# Mutational analysis of a minibinder against a bacterial toxin

The target was a toxin from Gammaproteobacteria, possibly a single domain of it. Its binding site combined a helical face with an adjacent strand and loops, and mixed hydrophobic side chains with many positive charges. All structures and binding effects described here were predicted by computation, not measured.

Target sequence: MSNSNGNTKFYLKKHARSDIAQIRSYTIKNWGDAQWQIYKQYLLQKFQNLANNPDIGITIDEISPNAFKFPLNEHVIYYLRRNKDIVIVGVLSASMSPEKHLRRKQDVIDETNG

Starting minibinder, 75 residues: MITSDKYKKVEYKGKEMYEAKVTIDGKDITFYFDEEERQLALDLGQALAKDEDGKEAILFFNDNGTVTDIHWDEQ

The two are predicted to dock like this:
């Protein structure tokens, strides 16, 4: 902790960890490990950018002023802003149904109330 | 101040797990995590682990497989 170099932390909660494991499996199966190595670095950079500047996301007004989503080309990142960090709650495919996106928003509510 | 050795593969409660022995301010704590979380640590730098009492924490790793930070996960 003492030598964080000023970068704000991000934490991956269980639903986000499960989402990322599925993205890895799908990516490797369809396009190979080299593509996963590229995409994971992209995701890491986006998570760190959101941690450093959480306000660049789109607020999810029906949940909380601290709940955000950030759309990428392939996925939507769902996260909570906290005082000194962010919590990544989900990384859902952009092509997934609106119903699945609504379910992930409920997971954000559950993490907020936890 | 956090220090640790590189995590290692062990058998824990009848399952193959990974063990990280961490020293925090002079106190030793042992964490266990599974292969899925080991893969996430390799990819994203953090694993969800449990101590010997079953308390969850997120462990942050450097490239050498040693723990550099701990976030206690309070559900």

The binder laid its first helix (including positions 36–44) against the target's helices, while its strands (including positions 46–48, 56–60 and 69–71) mainly met the stretch from target Lys9 to Arg17. Each trial mutated the best binder so far, called the template.

## Trial 1

Compared with the template, the binder carrying Leu48 to Phe showed a predicted loss of affinity. Leucine had rested against target Lys14 and Arg17, whereas the ring reached only Arg17, and binder Gln46 lost a hydrogen bond to that arginine. Leucine probably fitted these long side chains better.

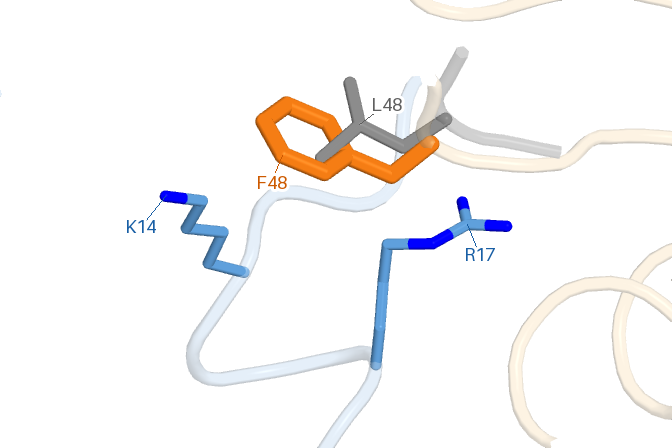
Leu48 to Phe beside target Lys14 and Arg17, with the old side chain gray, the new one orange and target residues blue. Only one of the repeated predictions is pictured each time, with dashes for its possible hydrogen bonds; the text follows the consensus of the predictions, so the two can differ.

## Trial 2

The variant with Glu37 to Gln and His71 to Leu was predicted to perform far worse than the template. It could not be placed reliably on the target. Glu37 had formed a salt bridge with target Arg17, which neutral glutamine cannot do, and His71 had lain against target Tyr11. Either change could have been responsible.

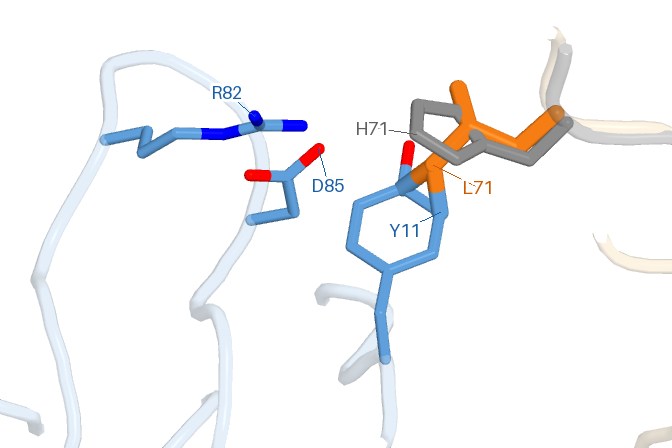
His71 to Leu near target Tyr11, Arg82 and Asp85.

## Trial 3

Together, Leu42 to Ile, Leu44 to Phe and His71 to Glu enhanced predicted affinity, and this variant became the template. Binder Leu44 had touched target Leu12, Ile20 and Leu44. Phenylalanine kept these and added Trp36, Lys40, Leu43 and Phe47, apparently filling a largely hydrophobic pocket. Position 42 still only grazed target Lys40, and position 71 stayed against target Tyr11. Pocket filling was a plausible cause, although it was not isolated.

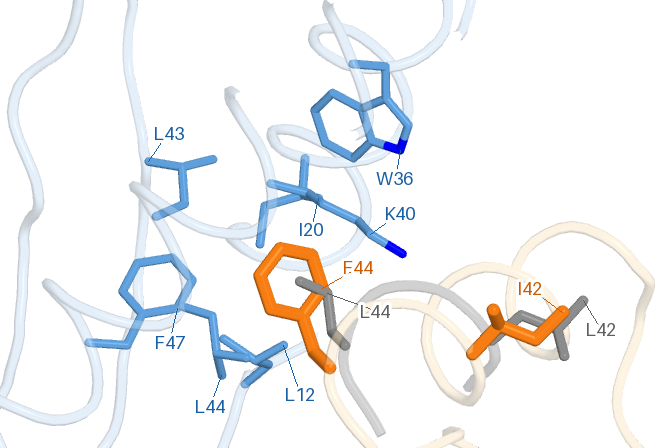
Leu44 to Phe and Leu42 to Ile, with target residues including Leu12, Trp36 and Phe47.

## Trial 4

After Ala20 to Thr, the binder was expected to bind about as before, and the template was retained. Neither residue at this strand position made lasting contact with the target.

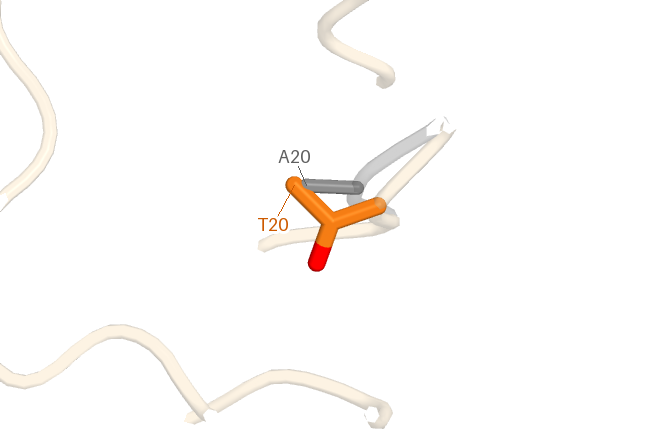
Ala20 to Thr, with no target residue close enough to draw.

## Trial 5

The binder carrying Asp43 to Glu, Leu48 to Ala and Glu71 to His lost predicted affinity. The longer acid at 43 kept its hydrogen bond to target Trp36 but formed a salt bridge with Arg24 in place of Lys40. His71 still met target Tyr11. Ala48 no longer reached target Lys14, and the Glu56 salt bridge to that lysine disappeared, as did a Gln46 hydrogen bond to target Arg17. Leu48 may have supported these neighboring interactions.

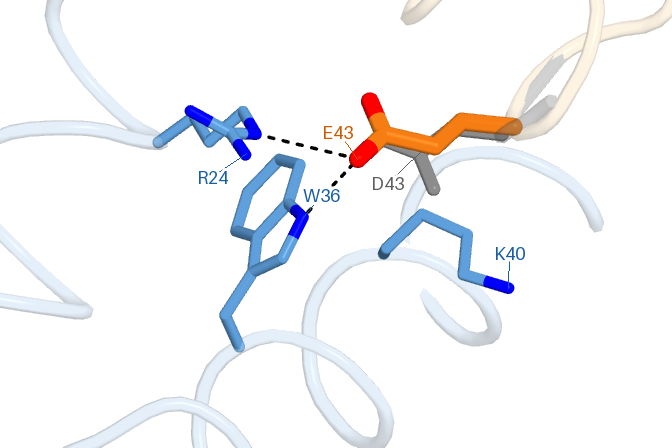
Asp43 to Glu beside target Arg24, Trp36 and Lys40.

## Trial 6

The variant with Gln46 to Thr, Ala47 to Glu and Leu48 to Asp fared much worse in the prediction. No dependable binding arrangement emerged. Gln46 had hydrogen-bonded to target Arg17 and the backbone of Phe10 and Leu12, a span probably too long for threonine. Leu48's nonpolar surface was also removed, while Ala47 had scarcely met the target.

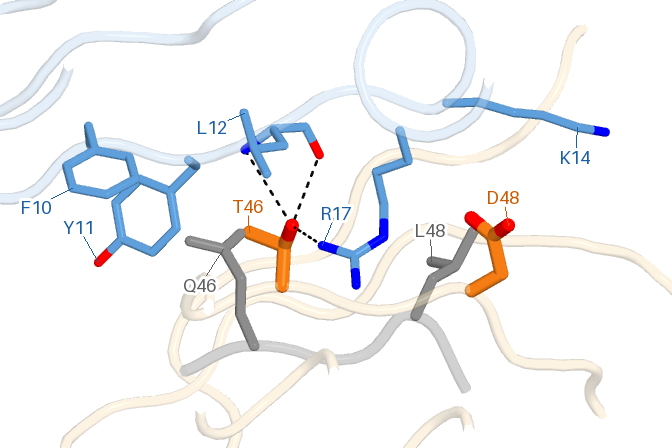
Gln46 to Thr and Leu48 to Asp near target Phe10, Leu12, Lys14 and Arg17.

## Trial 7

Glu36 to Tyr, Glu37 to Asp and Asp73 to Gln diminished predicted affinity. Tyr36 added a hydrogen bond to the backbone of target Ala21, and Gln73, in a loop, added one to target Lys13. Asp37 kept the salt bridge with target Arg17 but no longer packed against it. Gln46 also lost its hydrogen bonds to Arg17, and Leu40 left target Ile20. These central losses may have outweighed the peripheral gains.

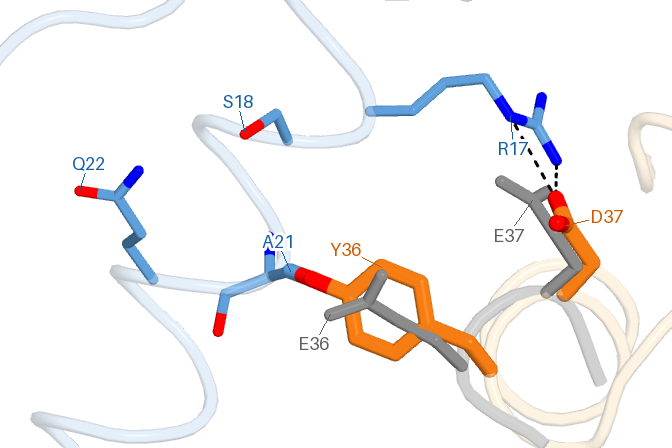
Glu36 to Tyr and Glu37 to Asp near target Arg17, Ser18, Ala21 and Gln22.

## Trial 8

After Gln39 to Ser and Ala47 to Val, modelled binding was far weaker. Glutamine had lain along target Arg24 and hydrogen-bonded to it, but the short serine hardly reached it. Position 47 remained marginal to target Arg17, and Glu71 gained a hydrogen bond to target Tyr11. Losing the Arg24 contact probably mattered, although a cost from the bulkier valine could not be excluded.

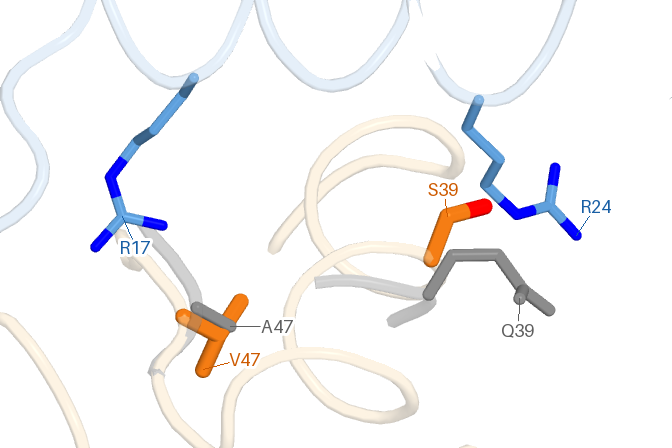
Gln39 to Ser and Ala47 to Val with target Arg17 and Arg24.

## Trial 9

The binder carrying Glu36 to Ile, Leu40 to Val and Glu71 to Ser showed essentially no change in predicted affinity and was not adopted. Ile36 drew back from target Ala21, Val40 gave up close packing on target Arg17 and Ile20, and Ser71 stayed against target Tyr11. New contacts may have compensated: binder Glu74 engaged target Tyr11 and Arg82, and the Gln75 backbone bonded to target Lys13.

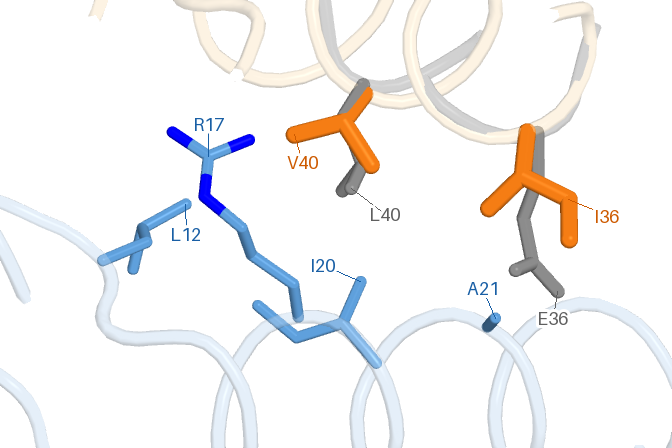
Leu40 to Val and Glu36 to Ile near target Leu12, Arg17, Ile20 and Ala21.

## Trial 10

The Leu40 to Lys variant was predicted to perform worse than the template. The lysine still lay against target Arg17 but missed Ile20, and binder Glu37 stopped packing on Arg17. A positive charge beside that arginine was probably unfavorable.

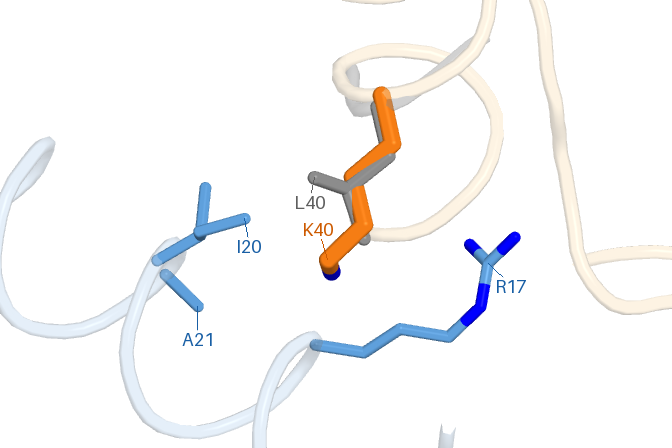
Leu40 to Lys beside target Arg17, Ile20 and Ala21.

## Trial 11

Leu40 to Ile, Asp43 to Glu and Ile58 to Ser sharply reduced predicted affinity. Ile40 missed target Ile20, and Glu43 again exchanged target Lys40 for Arg24 as its salt-bridge partner. Ser58 still touched target Tyr11, though with less nonpolar surface to offer. Binder Glu37, Gln39 and Phe44 also lost some packing, suggesting that the helix sat less snugly.

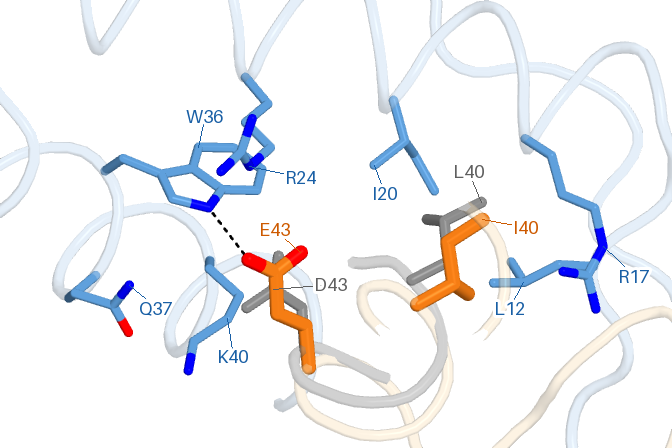
Asp43 to Glu and Leu40 to Ile, with target residues including Ile20, Arg24, Trp36 and Lys40.

## Trial 12

After Gln39 to Met, Glu56 to Ile and Glu71 to Met, the binder was expected to bind more loosely. The methionines preserved packing on target Arg24 and Tyr11, respectively. However, the hydrogen bond from position 39 to Arg24 was gone, as was the salt bridge from 56 to target Lys14. Nonpolar groups appeared to be poor partners for this basic surface.

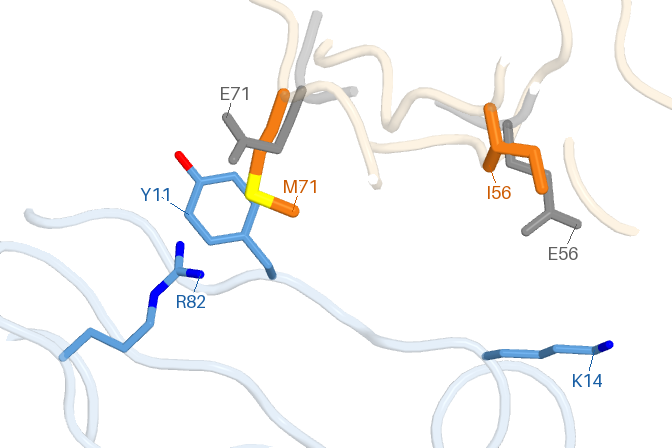
Glu71 to Met and Glu56 to Ile near target Tyr11, Lys14 and Arg82.

## Trial 13

The binder carrying Phe44 to Tyr had about the same computed affinity as the template, which was retained. The hydroxyl allowed a hydrogen bond to the backbone of target Lys40, while packing on target Trp36 and Leu43 was lost. The effects may have canceled.

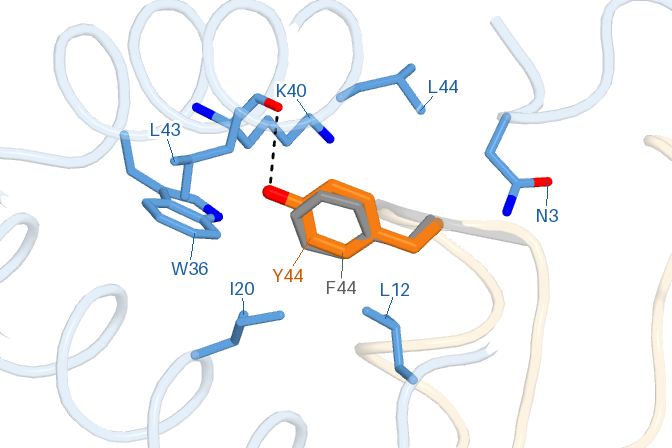
Phe44 to Tyr among target residues including Leu12, Ile20, Trp36 and Lys40.

## Trial 14

The variant with Phe60 to Leu and Glu71 to Asp was predicted to outperform the template and replaced it. Leu60 kept the contacts with target Lys9 and Tyr11. Asp71 stayed on Tyr11 and formed new salt bridges with target Lys13 and Arg82, despite lying near the like charge of target Asp85. Gln46 and Ile58 gained packing on target Tyr11 and Lys13, respectively, while Glu37 lost its packing on target Arg17. The salt bridges offered a likely explanation, but the mutations were not separated.

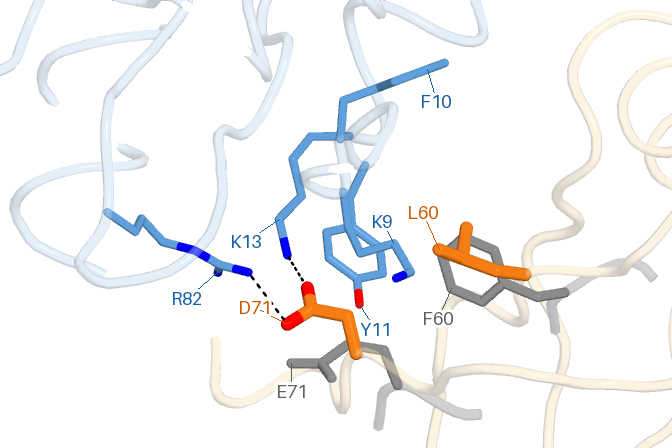
Phe60 to Leu and Glu71 to Asp near target Lys9, Tyr11, Lys13 and Arg82.

## Trial 15

Ala41 to Leu enhanced predicted affinity and was carried forward. Neither side chain at this helix position touched the target consistently, so the contacts did not explain the gain.

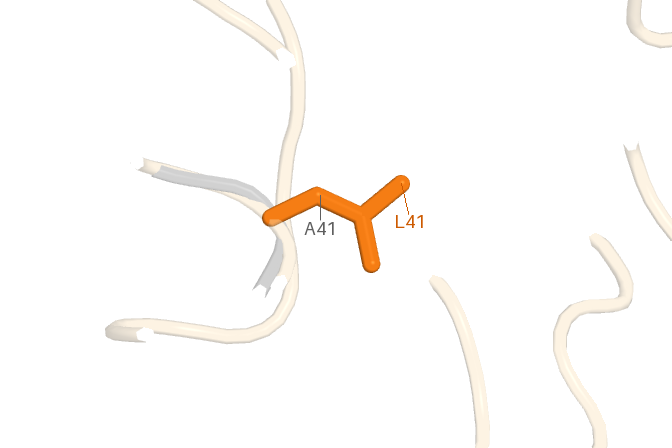
Ala41 to Leu, with no target residue near enough to show.

## Trial 16

After Asp43 to Trp, Phe44 to Val and Ala47 to Gln, the binder was expected to bind far more weakly. Its position on the target became uncertain. Tryptophan could not reproduce Asp43's salt bridges, which in this template reached both target Arg24 and Lys40, and valine was probably too small for the pocket. Ala47 had made little contact.

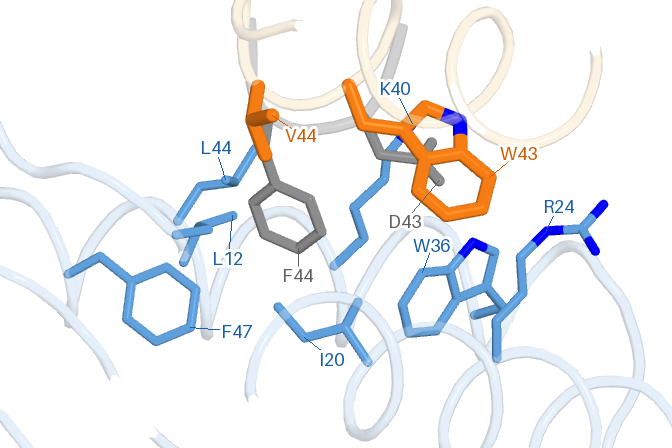
Phe44 to Val and Asp43 to Trp, with target residues including Arg24, Trp36, Lys40 and Phe47.

## Trial 17

The binder carrying Phe44 to Tyr and Asp71 to Trp showed a large predicted loss of affinity. Tyr44 behaved as in trial 13, where it had been tolerated, which pointed to position 71. Tryptophan spread over target Tyr11, Lys13, Arg82 and Val87 but forfeited Asp71's salt bridges, and Ile58 lost contact with Lys13. A new salt bridge from binder Asp73 to Lys13 apparently did not compensate.

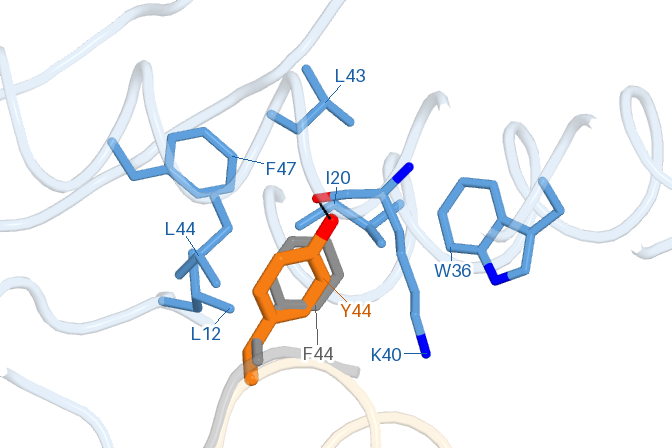
Phe44 to Tyr among target residues including Leu12, Ile20, Leu44 and Phe47.

## Trial 18

The variant with Asp43 to Trp and Gln46 to Leu was predicted to perform far worse than the template. The modelling yielded no trustworthy complex. Both mutations replaced polar anchors with hydrophobic groups: Asp43 had engaged target Arg24, Trp36 and Lys40, and Gln46 had bridged the target's strand backbone and Arg17.

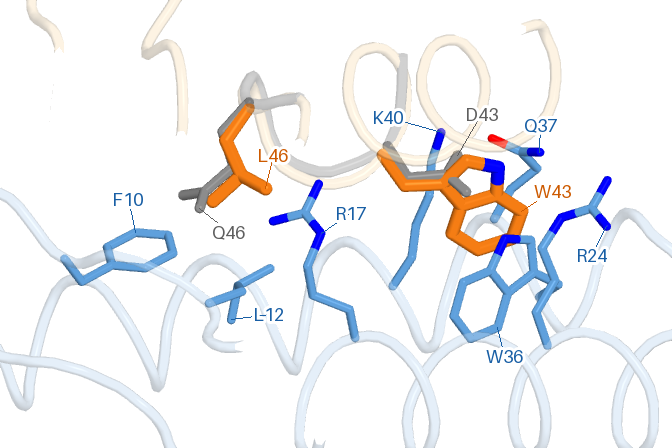
Asp43 to Trp and Gln46 to Leu, overlaid on the template's pose near target Phe10, Arg17, Arg24 and Trp36.

## Trial 19

Phe44 to Met left predicted affinity roughly intact and was not adopted. Methionine reached the same pocket residues, although Gln46 lost a hydrogen bond to target Arg17. The pocket appeared to need a large nonpolar side chain, not necessarily a ring.

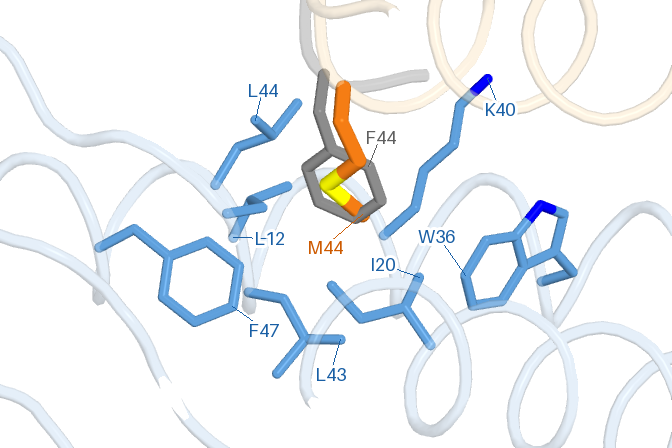
Phe44 to Met among target residues including Leu12, Ile20, Trp36 and Phe47.

## The best design and the target's preferences

The best design came from trial 15 and differed from the start by Ala41 to Leu, Leu42 to Ile, Leu44 to Phe, Phe60 to Leu and His71 to Asp. It was predicted to bind far better, with a confidently modelled interface.

Final sequence: MITSDKYKKVEYKGKEMYEAKVTIDGKDITFYFDEEERQLLIDFGQALAKDEDGKEAILLFNDNGTVTDIDWDEQ

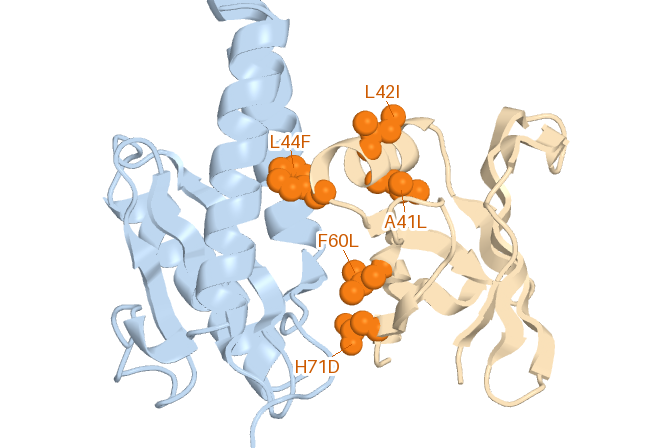
The final complex, with the target pale blue, the binder pale orange and side chains that differ from the start as orange spheres.

The predictions favored a filled hydrophobic pocket surrounded by well-matched polar contacts. Binder position 44 suited phenylalanine, methionine or tyrosine. Leucine was preferred at 48, against target Lys14 and Arg17, and at 41 for unexplained reasons. Nonpolar residues at 40, 58 and 60 covered target Arg17 and Tyr11.

The best design placed acids against the target's basic residues: Glu37 with Arg17, Asp43 with Arg24 and Lys40, Glu56 with Lys14, Asp69 with Lys9, and Asp71 with Lys13 and Arg82. Gln39 lay along target Arg24, and Gln46 bonded to the target's strand backbone and Arg17.

The predictions disfavored lysine at 40 and phenylalanine at 48. Variants that shortened the glutamines, lengthened Asp43, or traded Asp43 or Asp71 for tryptophan also fared worse, although each carried other mutations as well.